Design review of a minibinder against a Bacillota single-stranded DNA-binding protein

The target is a single-stranded DNA-binding protein from Bacillota, or possibly one domain of it. Proteins of this family coat exposed DNA strands during replication and repair.

Target sequence: MLNNCIIMGRLTADPELRHTNSGVACCSFTLAVERDGKPNEQTGQRAADFIDCTAWRNTAEFICKWFSKGRVAVAAGRMQTRTWKDRHDQSRKSTELQVESMYFADSRKDAAADVPLADDDLPGAWTELSGSEPLPFL

Starting binder, a helical design of 90 residues: SPSEKELDELYDYIAPYVAEALRRKERGDPDADDDPDSNRIVRELSAETLRELLDAARRRDARRVMRILRRFAERFKMFRMFYENMKALQ

Predicted starting complex, target first:
């Protein structure tokens, strides 16, 4: 069935190349996608969506070689979900973009631009706490 | 310029990628990679096409490299990524 997602965003950190037990290359990274709207008056930064991305095999190796923190990229791929149990045995769902193609969307000198903070200051709790706190909008 | 350096480094990525594909084809081992797209490149492209692409990449012959990559960009993800990213750097 059709599943195609294309986003443009800035890498929040250098991608990390890893290998599975069977030796398959895998790369994980996060793209910061600025929302429309006015910058926050206190920080001067726009709100952003932080989209978790995964790539595999030769695509993963290419991404880790050519993309680094602060670069702007166009990522095209498929949305993929994964269900897992947290430490309280509750079902959780993670959603990632499985990247099939990755393209430069800047020049190298633009890569020095400030990257919005990653999830370090997420409201609430659902990503860092051992407890079961509700999602921020709930 | 930074773009010229990045383009030169992209040629240095493309050339060994294609050289390995050509080696696999010549030794009869097209499925040695765990990447299905790369294995399809070895199976479906002729040794002559792979040699031409390798020579063009080593010579930094952008016209020939882009011509070959464009012809196959719709069929192979790696060639599409090479093509579009070379366009972005030129």
């Amino acid at each position: 069935m059709l599943n195609n997602c294309i986003i443009m965003g800035r890498l929040t950190a250098d991608p990390e190349l890893r290998h599975t037990n069977s030796g398959v290359a895998c790369c994980s990274f996060t793209l910061a996608v600025e929302r429309d709207g006015k910058p926050n008056e206190q920080t001067g930064q726009r709100a952003a969506d932080f989209i978790d991305c995964t790539a595999w095999r030769n695509t993963a190796e290419f991404i880790c070689k050519w993309f680094s923190k602060g670069r702007v990229a166009v990522a095209a791929g498929r949305m993929q979900t994964r269900t897992w149990k947290d430490r309280h045995d509750q079902s959780r769902k993670s959603t990632e973009l499985q990247v099939e193609s990755m393209y430069f969307a800047d020049s190298r000198k633009d890569a020095a631009a400030d990257v919005p903070l990653a999830d370090d200051d997420l409201p609430g709790a659902w990503t860092e706490l051992s407890g079961s706190e509700p999602l921020p909008f709930l | 310029s930074p773009s010229e350096k990045e383009l030169d480094e992209l040629y240095d990525y493309i050339a060994p990628y294609v050289a390995e594909a050509l080696r696999r084809k010549e030794r009869g081992d097209p499925d040695a990679d765990d990447d299905p797209d790369s294995n399809r490149i070895v199976r479906e492209l002729s040794a002559e096409t792979l040699r031409e692409l390798l020579d063009a990449a080593r010579r930094r012959d952008a016209r020939r490299v882009m011509r070959i990559l464009r012809r196959f960009a719709e069929r192979f993800k790696m060639f599409r990524m090479f093509y579009e990213n070379m366009k972005a750097l030129q």

The site spans a target helix carrying N58, T59, E61, F62, K65 and W66, and a strand running from E100 to F104, with R57, R71 and R108 nearby. The starting binder meets it with helix 1, helix 5, a loop containing D34 and D35, and S38 of helix 2. All structures and outcomes here come from a structure prediction model, and real binding may differ. Each mutant is compared with the parent sequence, meaning the best design up to that point.

E84D shortens a helix 5 glutamate that rests against target Y103. The modelled interface deteriorates, and the mutant cannot be placed with confidence. Since the charge is unchanged, the likely cause is lost reach toward the ring, or aspartate's poorer fit to a helix.

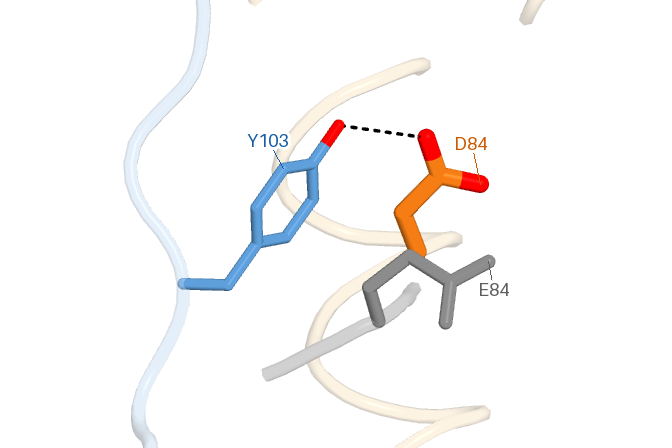
Binder mutation E84D beside target Y103, with the old side chain in gray, the new one in orange and the target in blue. Dashes in these pictures mark polar contacts in a single prediction; the discussion ignores those that don't recur across predictions.

M78G+M81Y replaces two helix 5 methionines: M78 touches target N58, and M81 lies against target T59, F62 and S101. This mutant is less likely to bind, by the model, and has no reliable pose. Glycine removes a side chain and can loosen a helix, while a rigid tyrosine may not fit where methionine bends. Either could be responsible.

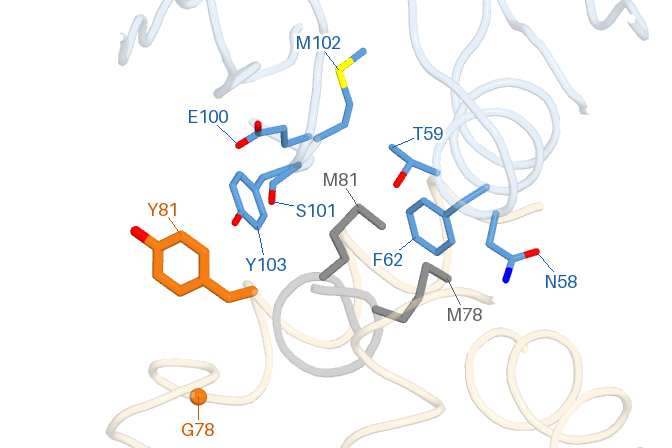
M78G+M81Y laid onto the parent pose, with target N58, T59, F62 and E100 to Y103.

E9W+Y17T alters helix 1, where E9 leans on target W66 and Y17 only grazes target N58. The modelled interface deteriorates, leaving the binder's position uncertain. A second tryptophan may crowd target W66, or the branched threonine may weaken the helix.

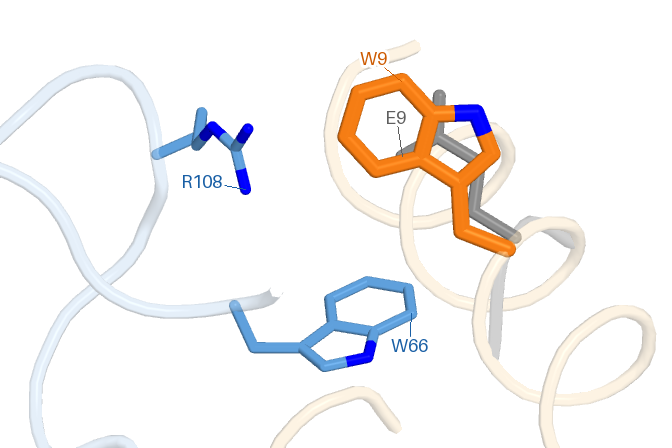
E9W laid onto the parent pose, near target W66 and R108.

D34S+D35L changes the binder loop. D34 has a backbone hydrogen bond with target R57, while D35 contacts target R57 and hydrogen bonds to both the backbone and side chain of target N58. By the model, binding becomes less likely, and no dependable pose emerges. Leucine cannot reproduce aspartate's side-chain hydrogen bonds, and both mutations remove negative charge near an arginine, which plausibly costs the loop its hold.

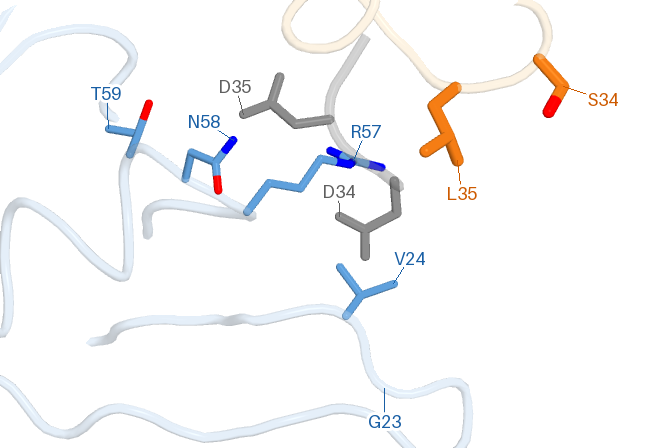
D34S+D35L laid onto the parent pose, with target R57, N58 and T59.

Y13N puts a small amide in place of a helix 1 ring that sits against target F62 and K65. The modelled interface deteriorates. The new contacts are uncertain, but asparagine is probably too short and polar to cover a phenyl ring and the hydrocarbon stem of a lysine.

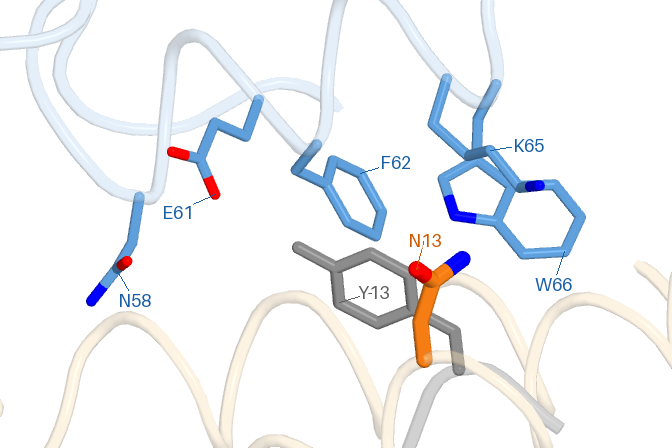
Y13N facing target N58, E61, F62, K65 and W66.

E6D+A88L shortens the helix 1 glutamate that forms a salt bridge with target R71, and enlarges a helix 5 alanine that just reaches target F104. The pair is less likely to bind, by the model, which settles on no clear placement. Aspartate may offer too little reach or nonpolar surface, or leucine may be too bulky for its spot.

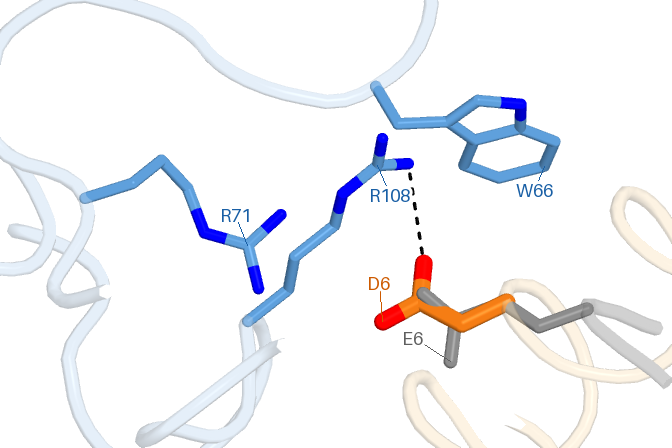
E6D with target W66, R71 and R108.

F82V swaps out a helix 5 ring in contact with target F62. The modelled interface deteriorates, with no trustworthy pose to inspect. Valine is smaller and less suited to a helix, so it probably leaves this space underfilled.

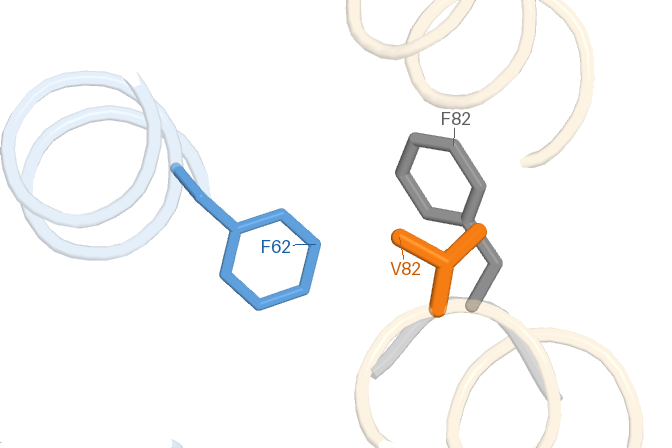
F82V next to target F62.

E6F+N85Q removes the salt bridge to target R71 and lengthens N85 on helix 5, which hydrogen bonds to the backbone of target M102 and F104 and lies against target Y103 and F104. Binding is less likely, by the model, and the arrangement of the complex is unresolved. Bonds to a strand backbone need precise geometry, so glutamine may overshoot, although the new phenylalanine could also be at fault.

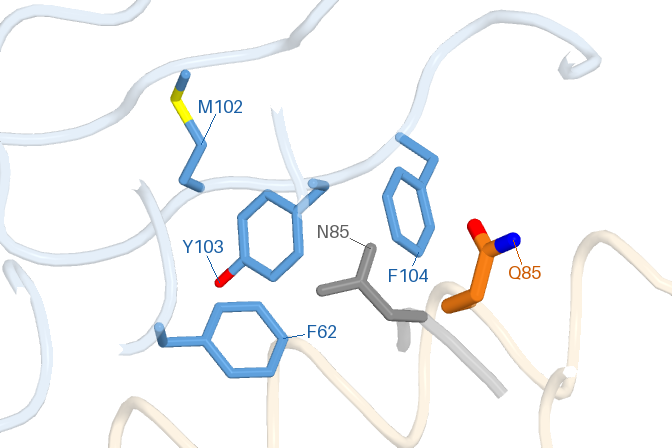
N85Q laid onto the parent pose, with target F62, M102, Y103 and F104.

Y17W+F82W enlarges two binder rings, Y17 at the fringe of target N58 and F82 against target F62. The modelled interface is about as good as before, and the parent sequence stays. In a shifted pose, W17 hydrogen bonds to target N58, but W82 hardly meets target F62. Binder S38 also loses its bond to target N58, and binder M81 leaves target T59. The gain and the losses appear to cancel.

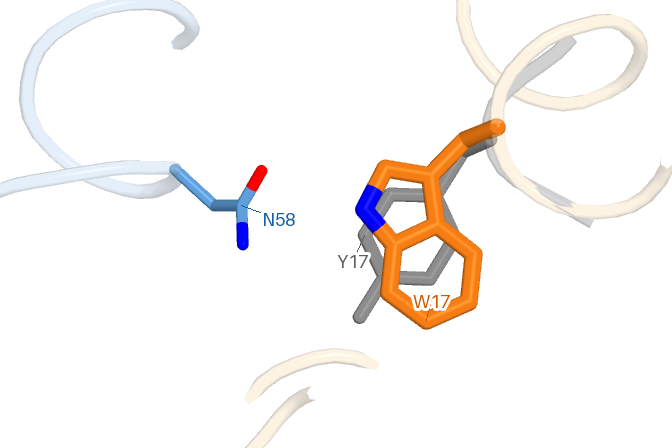
Y17W near target N58, with the parent binder laid onto the new pose.

E74G removes a helix 4 side chain that has no consistent contact with the target. The modelled interface improves, and E74G joins the parent sequence. G74 makes no consistent contact either, so the contacts do not explain the gain. An indirect effect on how the neighboring helix 5 sits is one possibility.

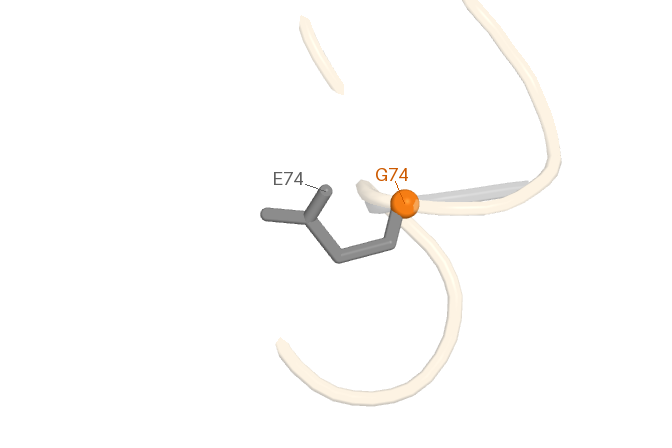
E74G on the binder, with no target residue close enough to be drawn.

Y13K places a positive charge where the binder's tyrosine meets target F62 and K65. This mutant is far less likely to bind, by the model, and lacks a credible pose. As with asparagine, the ring's broad surface is gone, and repulsion from target K65 may add to the cost.

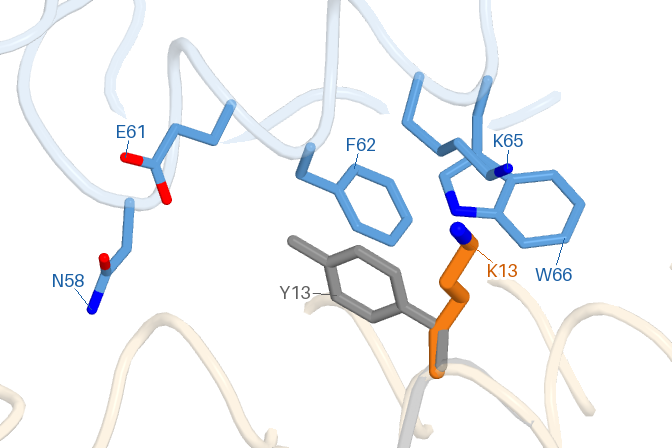
Y13K laid onto the parent pose, with target E61, F62, K65 and W66.

L89M changes a leucine near the end of helix 5 that touches target F104. The modelled interface deteriorates. Methionine keeps that contact and also reaches target W66, so the contacts alone do not account for the result. Its greater flexibility may make it a less snug partner than leucine.

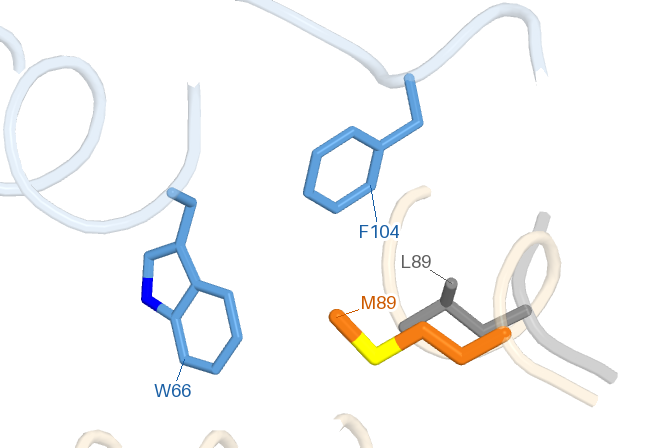
L89M with target W66 and F104.

Y13L+N85Q replaces the ring lying on target F62 and K65, along with the asparagine that bonds to the target strand and, in this parent, also touches target F62. The modelled interface deteriorates sharply, and the binder has no assured position. Hydrophobicity alone may not suffice at position 13, but N85Q is present in an earlier losing mutant too, so the blame cannot be assigned.

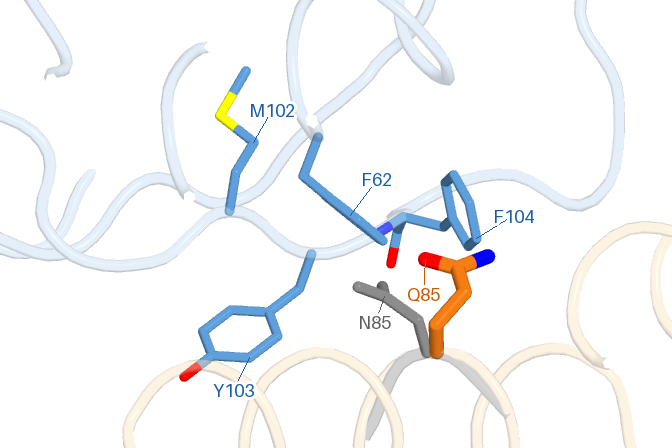
N85Q laid onto the parent pose, beside target F62 and M102 to F104.

E6M+L10M puts methionines on successive turns of helix 1, where E6 pairs with target R71 and L10 currently touches target W66. The modelled interface improves greatly, and both mutations are carried forward with E74G. The pose shifts: M6 lies against target W66 and F104, M10 meets target F62 and W66, and binder Y13 gains contact with target W66. Flexible nonpolar chains can mold around aromatic rings, which seems to outweigh the lost salt bridge. Neither mutation is tested alone, so the credit belongs to the pair.

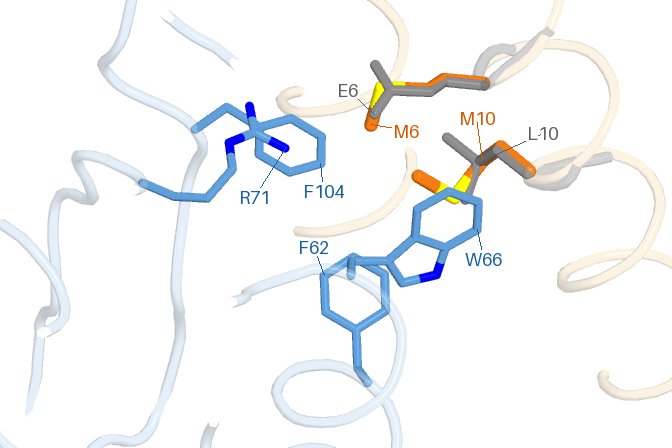
E6M+L10M with target F62, W66, R71 and F104, and the parent binder laid onto the new pose.

S3Y+Y13R also changes helix 1. S3 brushes target R108, while Y13 now contacts target F62, K65 and W66 and hydrogen bonds to the F62 backbone. By the model, the mutant is much less likely to bind, and its contacts cannot be read reliably. Arginine, like lysine, trades the ring for a positive charge near target K65, a likely liability, though S3Y may contribute.

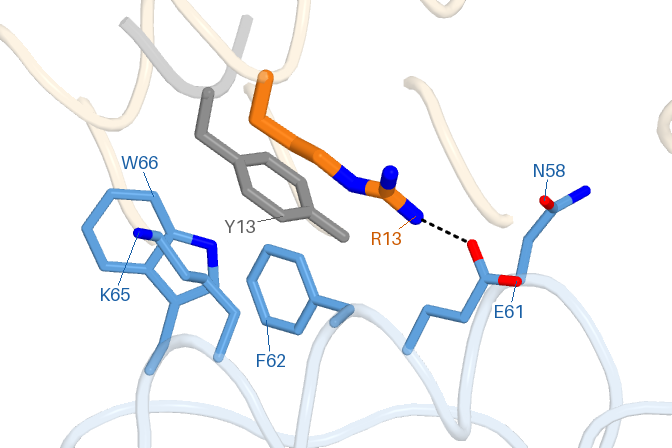
Y13R facing target E61, F62, K65 and W66.

M10T+D34I replaces the binder methionine on target F62 and W66, and the loop aspartate that touches target R57 and shares a backbone hydrogen bond with it. The modelled interface deteriorates badly, with no well-defined pose. Threonine probably covers the rings poorly, and isoleucine removes a favorable charge and may distort the loop.

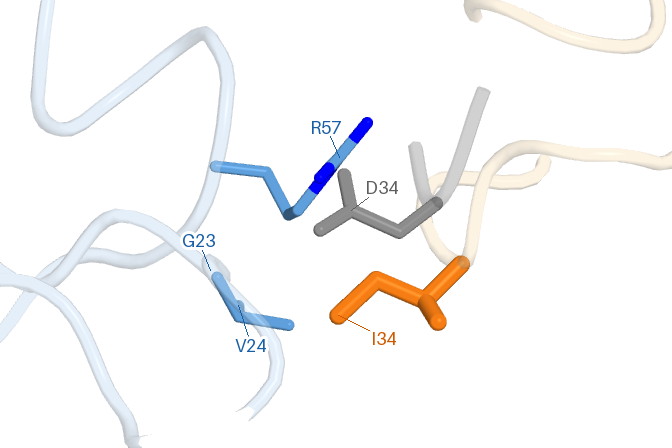
D34I with target G23, V24 and R57.

Y17H+I41M changes a helix 1 tyrosine that skims target N58 and a helix 2 isoleucine with no lasting target contact. The mutant is more likely to bind, by the model, and both mutations are kept. H17 only grazes target E61, and M41 still has no lasting contact, but the pose shifts. Binder E9 gains a hydrogen bond to target W66, binder Y13 gains one to target E61, and binder M10 reaches target F104. Meanwhile M10 and Y13 leave target F62, and binder S38 loses its bond to target N58. The benefit seems to come indirectly, from reseating helix 1, and cannot be traced to either mutation alone.

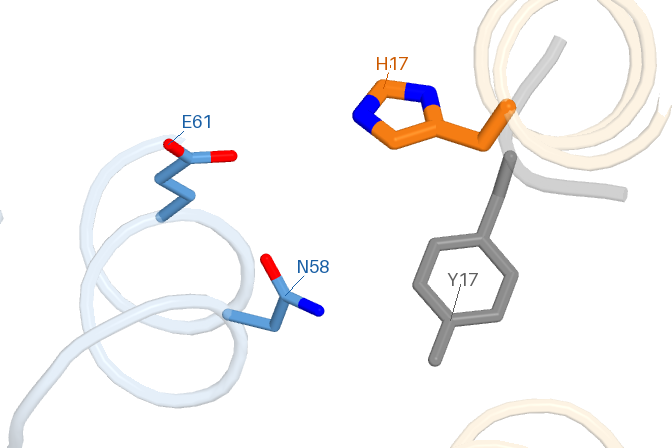
Y17H near target N58 and E61.

The best design overall is E6M+L10M+Y17H+I41M+E74G. Its interface is predicted with confidence, and by the model it is far more likely to bind than the starting binder.

Final sequence: SPSEKMLDEMYDYIAPHVAEALRRKERGDPDADDDPDSNRMVRELSAETLRELLDAARRRDARRVMRILRRFAGRFKMFRMFYENMKALQ

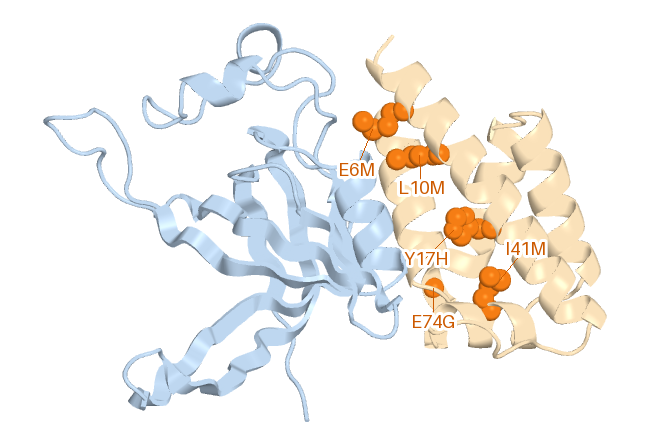
The whole final complex, with the target in pale blue, the binder in pale orange and side chains that differ from the start as orange spheres.

The predictions favor a binder that covers the target's aromatic patch of F62, W66, Y103 and F104. On binder helix 1, they favor flexible nonpolar side chains at positions 6 and 10, here a methionine pair against target W66 and F104, with E9 hydrogen bonding to target W66. Position 13 is best left as tyrosine, whose ring lies against target K65 and W66 while it hydrogen bonds to target E61. Every mutant that replaces it fares worse.

On binder helix 5, the favored arrangement has M78, M81 and an aromatic residue at 82 around target F62, a full-length glutamate at 84 against target Y103, and leucine at 89 against target F104. Polar contacts complete the modelled interface: binder N85 bonds to the target strand backbone, and the acidic loop residues D34 and D35 hold target R57 and N58. Support for keeping binder positions 34, 35, 78, 81 and 85 comes only from paired mutations. Binder K77 and R80 hydrogen bond to target T59 and Y103 respectively, but remain untested.

The predictions argue against shrinking the side chains that meet the target's rings, placing positive charge at binder position 13, or stripping the loop of its aspartates. They also suggest that an added contact need not help, and that binder positions with little or no target contact, such as 17, 41 and 74, are worth varying while the aromatic packing and polar anchors are kept.